# Fitting a helical minibinder to methylglyoxal synthase

This site on methylglyoxal synthase posed a problem of mixed chemistry. Its helices exposed a strip of aliphatic and aromatic side chains, bordered by arginines, acidic residues and loops. A binder had to cover the nonpolar surface while leaving the nearby charges either paired or in water.

Target sequence: MTVKKIALVAHDRMKKELIEWIKKHQNLLKHHELYATGSTGQAIEKTLNVTVTKMESGPLGGDLQLGAKIVNKEIDILIFFWDPLEAQPHDPDVRALLRIAVVWNLPVACNASTADYLLTSPLFDSDYHPETPDYEAYRNRII

The starting design was an 81-residue minibinder: MSIEEVFNILEAKILDYVDKALTEGANNPKIRKKYREKAVETFVDLAVLIPEAHYKGDEKLEKIILKKFNKAAEKILAIKQ

Computed backbone of the complex, before any changes:
Amino acid sequence: MTVKKIALVAHDRMKKELIEWIKKHQNLLKHHELYATGSTGQAIEKTLNVTVTKMESGPLGGDLQLGAKIVNKEIDILIFFWDPLEAQPHDPDVRALLRIAVVWNLPVACNASTADYLLTSPLFDSDYHPETPDYEAYRNRII
Amino acid sequence: MSIEEVFNILEAKILDYVDKALTEGANNPKIRKKYREKAVETFVDLAVLIPEAHYKGDEKLEKIILKKFNKAAEKILAIKQ
Repeated sequence: MTVKKIALVAHDRMKKELIEWIKKHQNLLKHHELYATGSTGQAIEKTLNVTVTKMESGPLGGDLQLGAKIVNKEIDILIFFWDPLEAQPHDPDVRALLRIAVVWNLPVACNASTADYLLTSPLFDSDYHPETPDYEAYRNRII
Repeated sequence: MSIEEVFNILEAKILDYVDKALTEGANNPKIRKKYREKAVETFVDLAVLIPEAHYKGDEKLEKIILKKFNKAAEKILAIKQ
């Protein structure tokens, strides 16, 4: 079993659902490195009785810190329960985090059912790392 | 344009937005938030270039631009929200 670096994020209205999901899977998640923002990280530590690497709170840039960690290859999986009743993430740091995860071809789960698939995949137990895409064409579109 | 040339353009945009957030936005939270948001949006475009350097096997370039990327992240994070 390979230790995974798992980022756990939720919109305010989805924090309870995320915490319930974590409790459901706590025996598995205990064996991995967990990263979270602010109060979500505190709740995880209380629930799992383990250490979580905590970023700053959302207002202090925690989501952007997670995005930078993805680029530095310090995160393997992003679990991000977002509020389906928001037309789009209002926080630019949250939008940046999601875009960076896509750019880096990171496994992302935005709901409990997808997160369950990730945790039960044979790839989760392996040393699987997604391939870095070739973005040469994208560079020409930015400018 | 090369990876490095595009990176330098985007980096300069980020630094300009950070400067405006800290100067024009020093006592105006709306202006500060506006420029911080522009810096964050440009920061994502900057992040795309690191995988490209990696894919091409240019380890020296990848290391250089990753270091600059991390410094840009620190500057954006220092902007008071």

The binder's second helix ran along the site, laying Val40, Phe43, Val44 and Val48 on a surface that included the target's Leu64, Ile100 and Val103. Its first helix touched target Arg139 and Ile143, and its third followed the target from Gly61 to Asn72.

Each trial made one or two replacements in the parent sequence, meaning the best binder up to that point. All structures and shifts in binding came from computation, with nothing measured at the bench.

## The third helix and the tail

The first trial combined Leu77Ser in the third helix with Gln81Ile at the C-terminus, and the modelled interaction became far weaker. Leucine had covered target Gly61, Leu64 and Gln65, whereas serine reached only Gly61, hydrogen bonding to its backbone. Isoleucine gave up the glutamine's hydrogen bond to the backbone of target Pro59. Reduced packing was a plausible cost, but the two effects could not be separated.

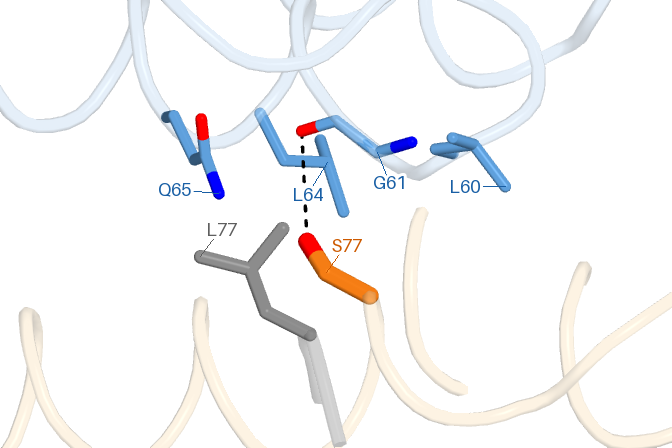
Leu77Ser beside target Leu60, Gly61, Leu64 and Gln65, with the old side chain gray, the new one orange and the target's residues blue. Dashes in these pictures mark polar contacts in a single prediction; the text goes by what most predictions agree on, which may be fewer bonds.

Phe69Lys, also in the third helix, came with Gln81Arg, and the pair was far inferior by the score. Phe69 had rested on target Ala68 and Val71, a nonpolar patch that would probably suit a charged amine poorly. The variant could not be placed reliably on the target, so its contacts were unknown.

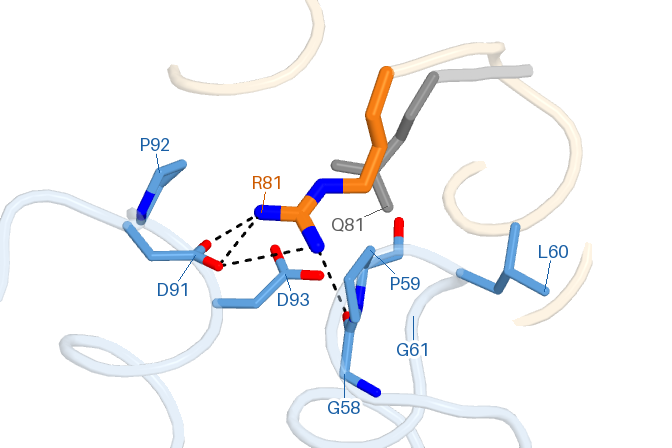
Gln81Arg with target residues including Pro59, Gly61, Pro92 and Asp93.

## The middle of the site

Replacing the N-terminal residue and a central one, Met1Gln with Val44Tyr, made the modelled interaction much weaker. Val44 had nestled against target Ala96, Arg99 and Ile100, while the backbone of Met1 had bonded to target Arg139. Again no dependable arrangement emerged. A bulky, rigid ring may not have fitted the valine's space, though tyrosine was not tested alone.

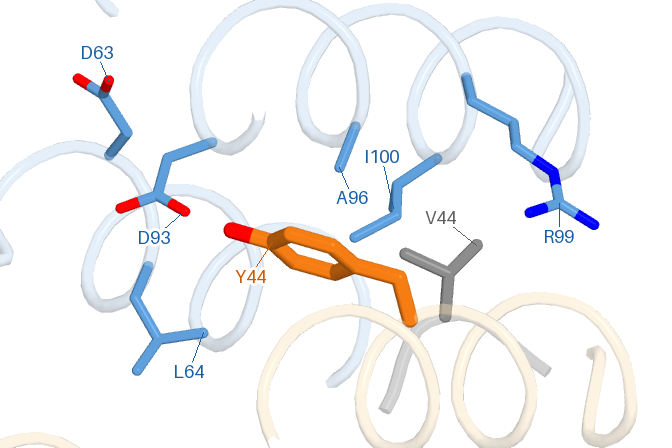
Val44Tyr among target Leu64, Ala96, Arg99, Ile100 and their neighbours.

Val44Glu and Glu52Asp, both in the second helix, left the design about level by the score. Glu44 kept contact with target Ala96 and Arg99, lost Ile100, and formed a salt bridge to Arg99 that perhaps compensated. The shorter Asp52 preserved the bridge to target Arg139 but sat near the like charge of Asp134. The parent sequence stayed, as it did after every tie.

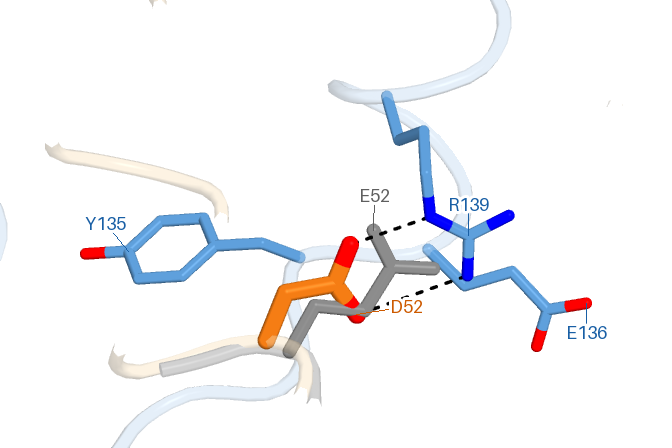
Glu52Asp next to target Tyr135, Glu136 and Arg139.

With Ile76Leu in the third helix, the modelled interaction was essentially unchanged. Both isomers lay against target Leu64, suggesting that this nonpolar contact did not depend on where the side chain branched.

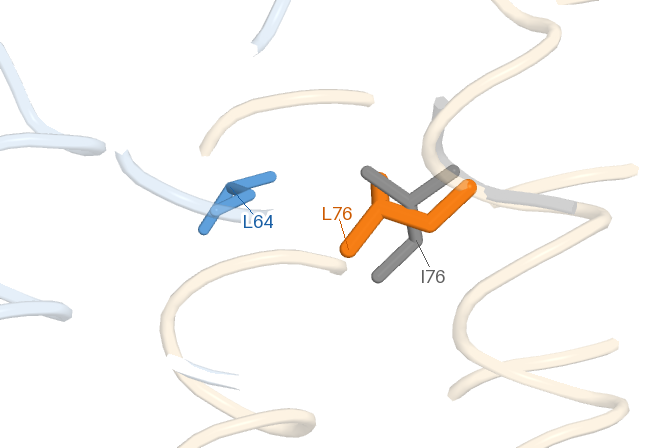
Ile76Leu alongside target Leu64.

## The rim and the chain ends

Tyr55Trp and Lys56Leu, at the far end of the second helix, made little difference by the score. Tyrosine had leaned on target Asp134; tryptophan added packing with Pro133 and hydrogen bonds to the backbones of Thr132 and Pro133. Leucine removed both the lysine's salt bridge to target Glu136 and its like-charge approach to Arg139. Gains and losses may have cancelled.

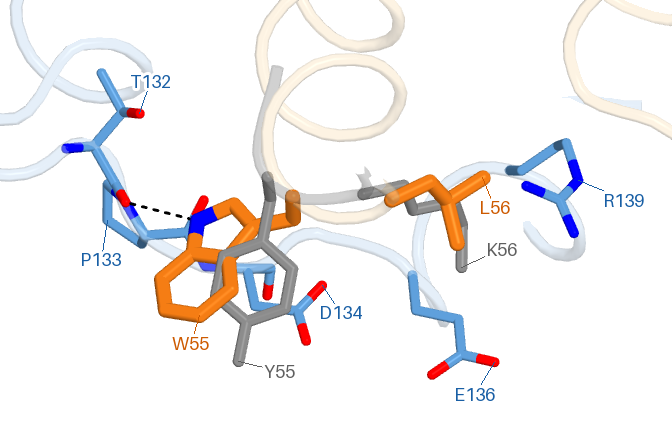
Tyr55Trp and Lys56Leu near target Thr132, Pro133, Asp134, Glu136 and Arg139.

Ser2Tyr, in the N-terminal loop, left the modelled interaction about as strong as before. Serine had only grazed target Arg139, and tyrosine found no lasting partner. Binder Met1, Ile3 and Val6 all lost their contacts with that arginine, which implied that those contacts contributed little.

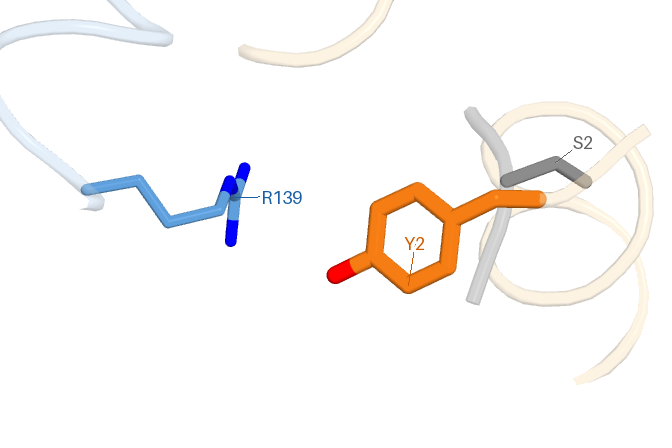
Ser2Tyr shown with target Arg139.

The combination of Leu10Phe in the first helix and Gln81Tyr in the tail was inferior by the score. Phenylalanine settled against target Ile142, which leucine had scarcely reached, but binder Ile9 came away from target Ile143. Tyrosine lost the hydrogen bond to target Pro59, merely brushing it and Asp93. Either ring could have been responsible.

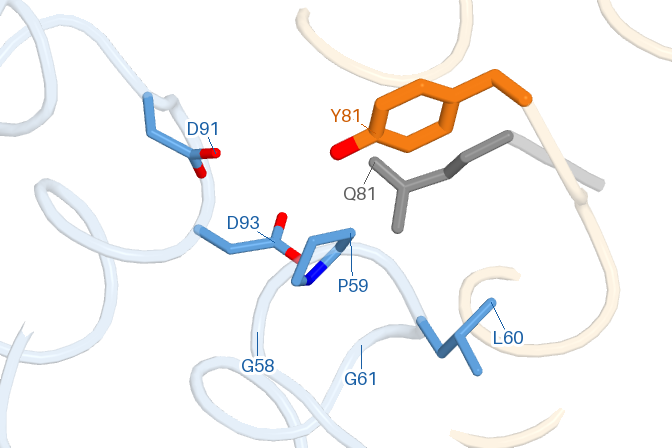
Gln81Tyr with the target loop from Gly58 to Gly61, plus Asp91 and Asp93.

## Around target Trp104 and the neighbouring loop

When Ser2Gln accompanied Ile50Leu in the second helix, the modelled interaction got weaker. Gln2 made no stable contact. Leu50 retained the isoleucine's contact with target Trp104 and added Val71, while the backbone of binder Ala47 gained a hydrogen bond to Trp104. Meanwhile, the binder's N-terminal region lost contacts with target Arg139 and Ile143. This mixed picture did not clearly explain the decline.

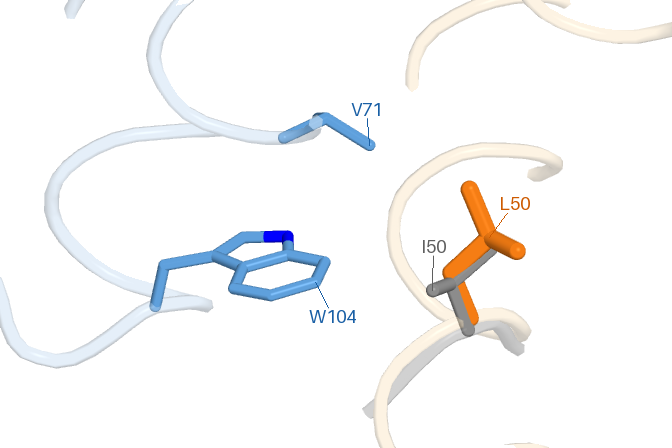
Ile50Leu beside target Val71 and Trp104.

Tyr55Lys, tried alone, was superior by the score. Where tyrosine had rested on target Asp134, lysine lay against Thr132 and hydrogen bonded to the backbones of Thr132 and Pro133, although binder Lys56 lost its bridge to target Glu136. Tryptophan had made similar bonds in a pair that brought no gain, so the advantage may have come from positive charge beside a target loop carrying Glu131 and Asp134. This variant became the parent sequence.

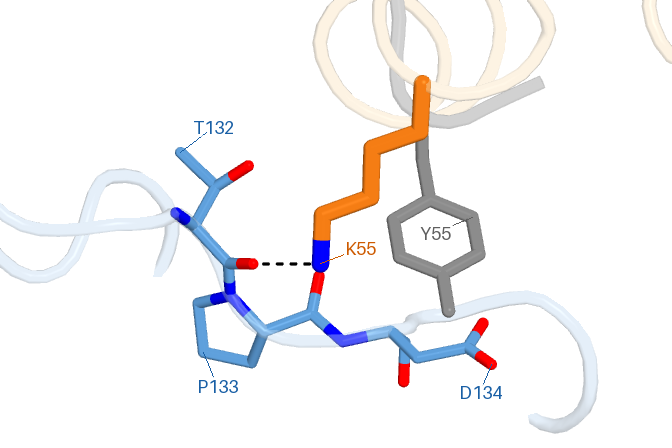
Tyr55Lys by target Thr132, Pro133 and Asp134.

Next came Pro51Ala in the second helix with Ile65Leu in the third, and the modelled interaction grew far stronger. Proline had touched target Trp104 and Thr132; alanine touched Trp104 and Tyr135. Nearby, binder Ala47 gained packing with target Ile100 and a backbone hydrogen bond to Trp104, and binder Ile50 reached target Val71. Some contacts went, including the bridge from binder Asp45 to target Arg99.

Proline lacks the amide hydrogen that a regular helix needs, so removing it plausibly let this stretch seat better. Residue 65 had no persistent target contact in either form, but could have helped through the binder's own fold. Both replacements were carried forward, and the credit belonged to the pair.

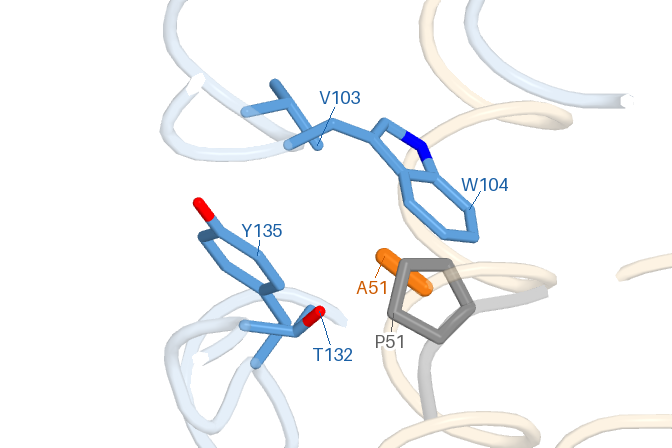
Pro51Ala among target Val103, Trp104, Thr132 and Tyr135.

## The surface around target Leu64

Val40Tyr, earlier in the second helix, proved inferior by the score to this new parent sequence. Tyrosine kept the valine's contacts with target Leu64 and Pro92 and extended to Asp93, while binder Gln81 lost its bond to target Pro59. The ring may have crowded the site or screened the aspartate from water.

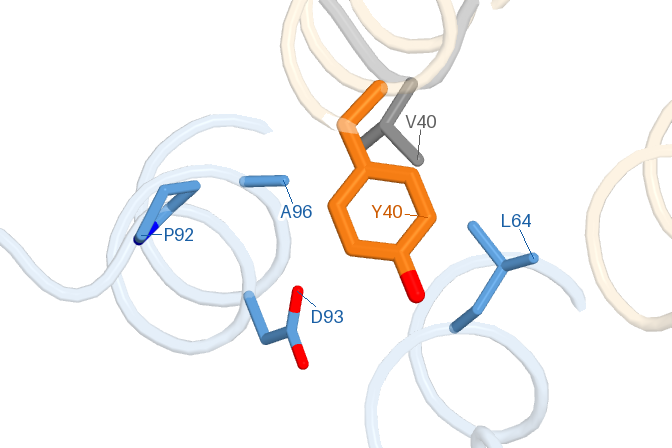
Val40Tyr with target Leu64, Pro92, Asp93 and Ala96.

The modelled interaction held roughly steady with Ile9Met in the first helix and Leu77Lys in the third. Methionine loosened the contact with target Ile143. Lysine let go of target Leu64 but still lay along Gly61 and Gln65. Its long hydrocarbon stem probably stood in for leucine in a way that the earlier serine could not.

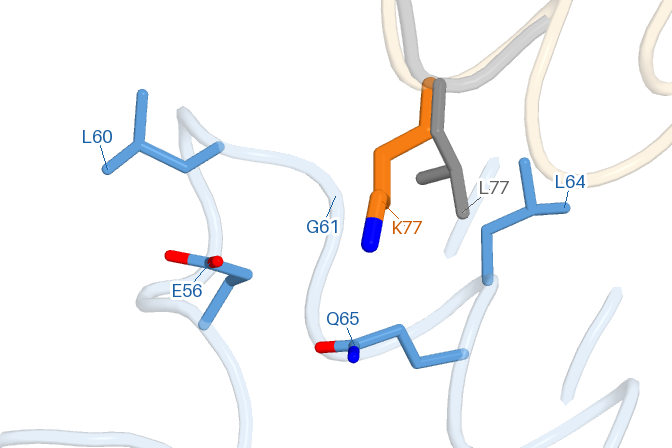
Leu77Lys near target Glu56, Leu60, Gly61, Leu64 and Gln65.

## The patch between target Val71 and Tyr135

Ile3Gln in the first helix, together with Ala51Trp, weakened the modelled interaction. Tryptophan added target Val103 and Thr132 to the alanine's partners, but the hydrogen bond between binder Ala47 and target Trp104 disappeared. Gln3 and its neighbours also largely released target Arg139. Since a similar release had been harmless with Ser2Tyr, excess bulk at position 51 was the likelier cause, though it was not isolated.

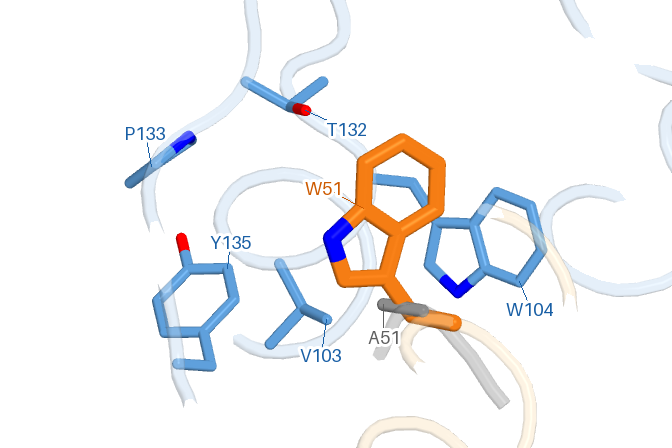
Ala51Trp amid target Val103, Trp104, Thr132, Pro133 and Tyr135.

Phe69Leu in the third helix was comparable to the parent sequence by the score. Leucine held on to target Val71 and relinquished Ala68, which binder Phe43 picked up. A smaller nonpolar side chain apparently sufficed here.

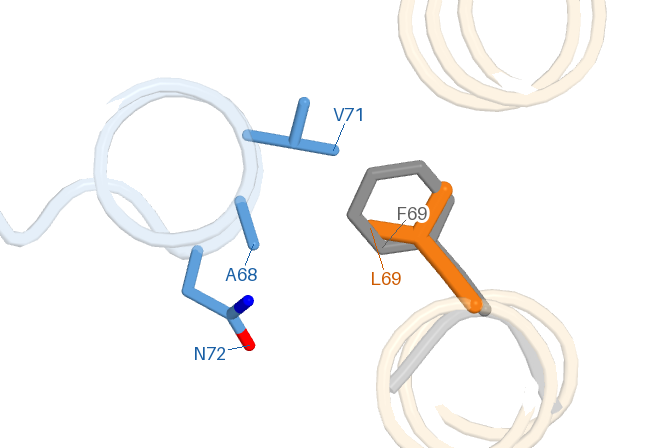
Phe69Leu beside target Ala68, Val71 and Asn72.

After Ala47Gly, in the second helix, the modelled interaction was neither clearly stronger nor weaker. Removing the methyl group ended this residue's contact with target Ile100, and binder Phe43 lost that partner too. The hydrogen bond to target Trp104, which needed only backbone, survived and may have been the more useful feature.

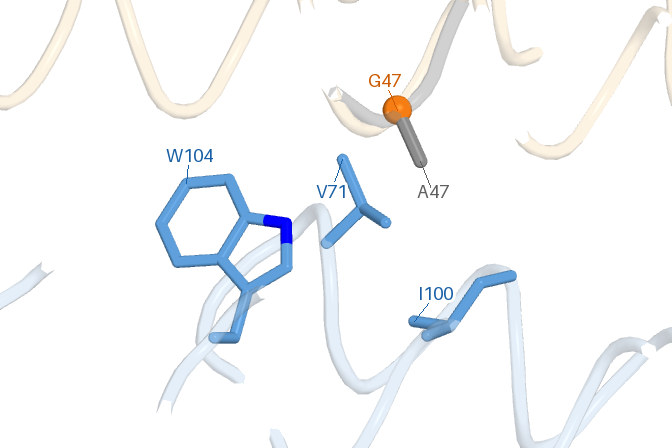
Ala47Gly with target Val71, Ile100 and Trp104.

## The polar borders

By the score, Lys55Arg was about even. In the parent sequence as it now stood, lysine formed a salt bridge with target Glu131 and lay against Pro133 and Asp134. Arginine kept the packing and exchanged the bridge for a hydrogen bond to the backbone of target Thr132. The tie fitted the idea that this acidic loop accepted either positive side chain.

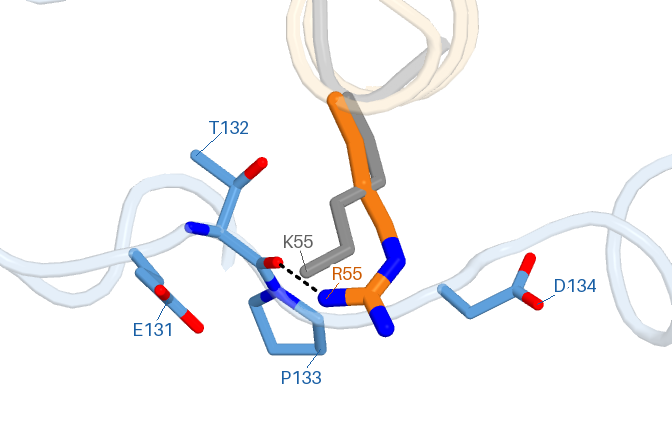
Lys55Arg along target Glu131, Thr132, Pro133 and Asp134.

Toward the other end of the second helix, Arg36His had no appreciable effect on the modelled interaction. Histidine lost the arginine's salt bridge to target Asp93 and only skimmed that residue and Pro92. Binder Lys80 paired with the aspartate instead, possibly making up the difference.

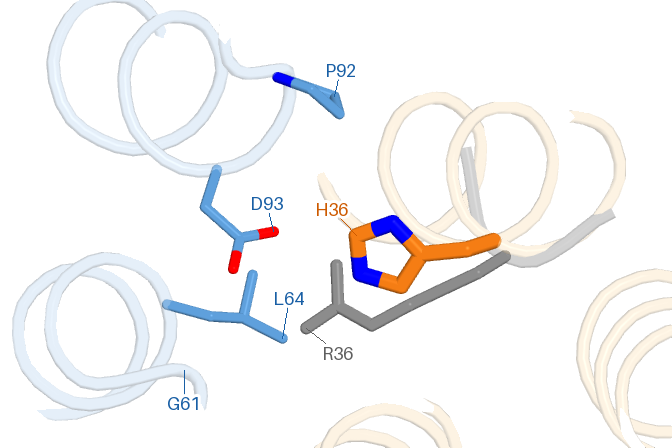
Arg36His near target Gly61, Leu64, Pro92 and Asp93.

Ser2Asp and Gln81Ala, at opposite ends of the chain, roughly matched the parent sequence by the score. Aspartate, like serine, hardly met target Arg139, and alanine dropped the hydrogen bond to target Pro59. That bond therefore looked dispensable, and its loss alone was unlikely to explain the earlier setbacks involving position 81.

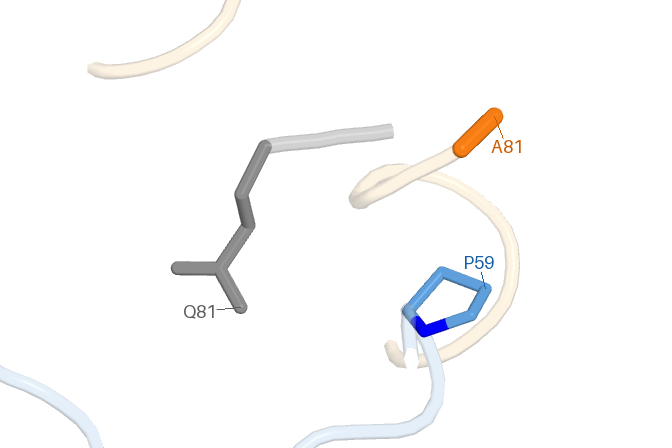
Gln81Ala near target Pro59, with the old binder superimposed on the new pose.

## What the site asked of a binder

The best design overall carried Pro51Ala, Tyr55Lys and Ile65Leu, and was far superior to the start by the score.

Its sequence was: MSIEEVFNILEAKILDYVDKALTEGANNPKIRKKYREKAVETFVDLAVLIAEAHKKGDEKLEKILLKKFNKAAEKILAIKQ

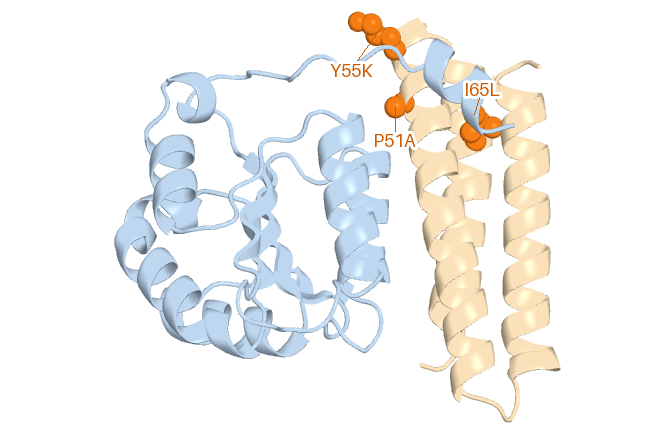
The whole final complex, with the target pale blue, the binder pale orange and the side chains changed by Pro51Ala, Tyr55Lys and Ile65Leu as orange spheres.

The predictions favored a second helix with a close-fitting nonpolar face. Binder Val40, Phe43, Val44, Val48 and Ile50 covered the target from Leu64 across Ile100 to Trp104. Small residues suited positions 47 and 51, beside target Trp104, although the benefit of Ala51 was seen only together with Leu65. The third helix supplied further packing, accepting phenylalanine or leucine at 69, isoleucine or leucine at 76, and leucine or lysine at 77.

Around that core, the clearest predicted preference was for lysine or arginine at binder position 55, facing the target's acidic loop. Binder Glu37 and Glu41 paired with target Arg95, and an acid at binder position 52 paired with target Arg139, though no trial removed those charges.

The predictions argued against tyrosine at 40. On the less direct evidence of paired replacements, they also discouraged tyrosine at 44, proline or tryptophan at 51, lysine at 69 and serine at 77. Larger rings sometimes touched more of the target in designs whose modelled interaction was weaker, so the favored pattern was compact side chains at 40, 47 and 51, with a long, positive one reaching out from 55.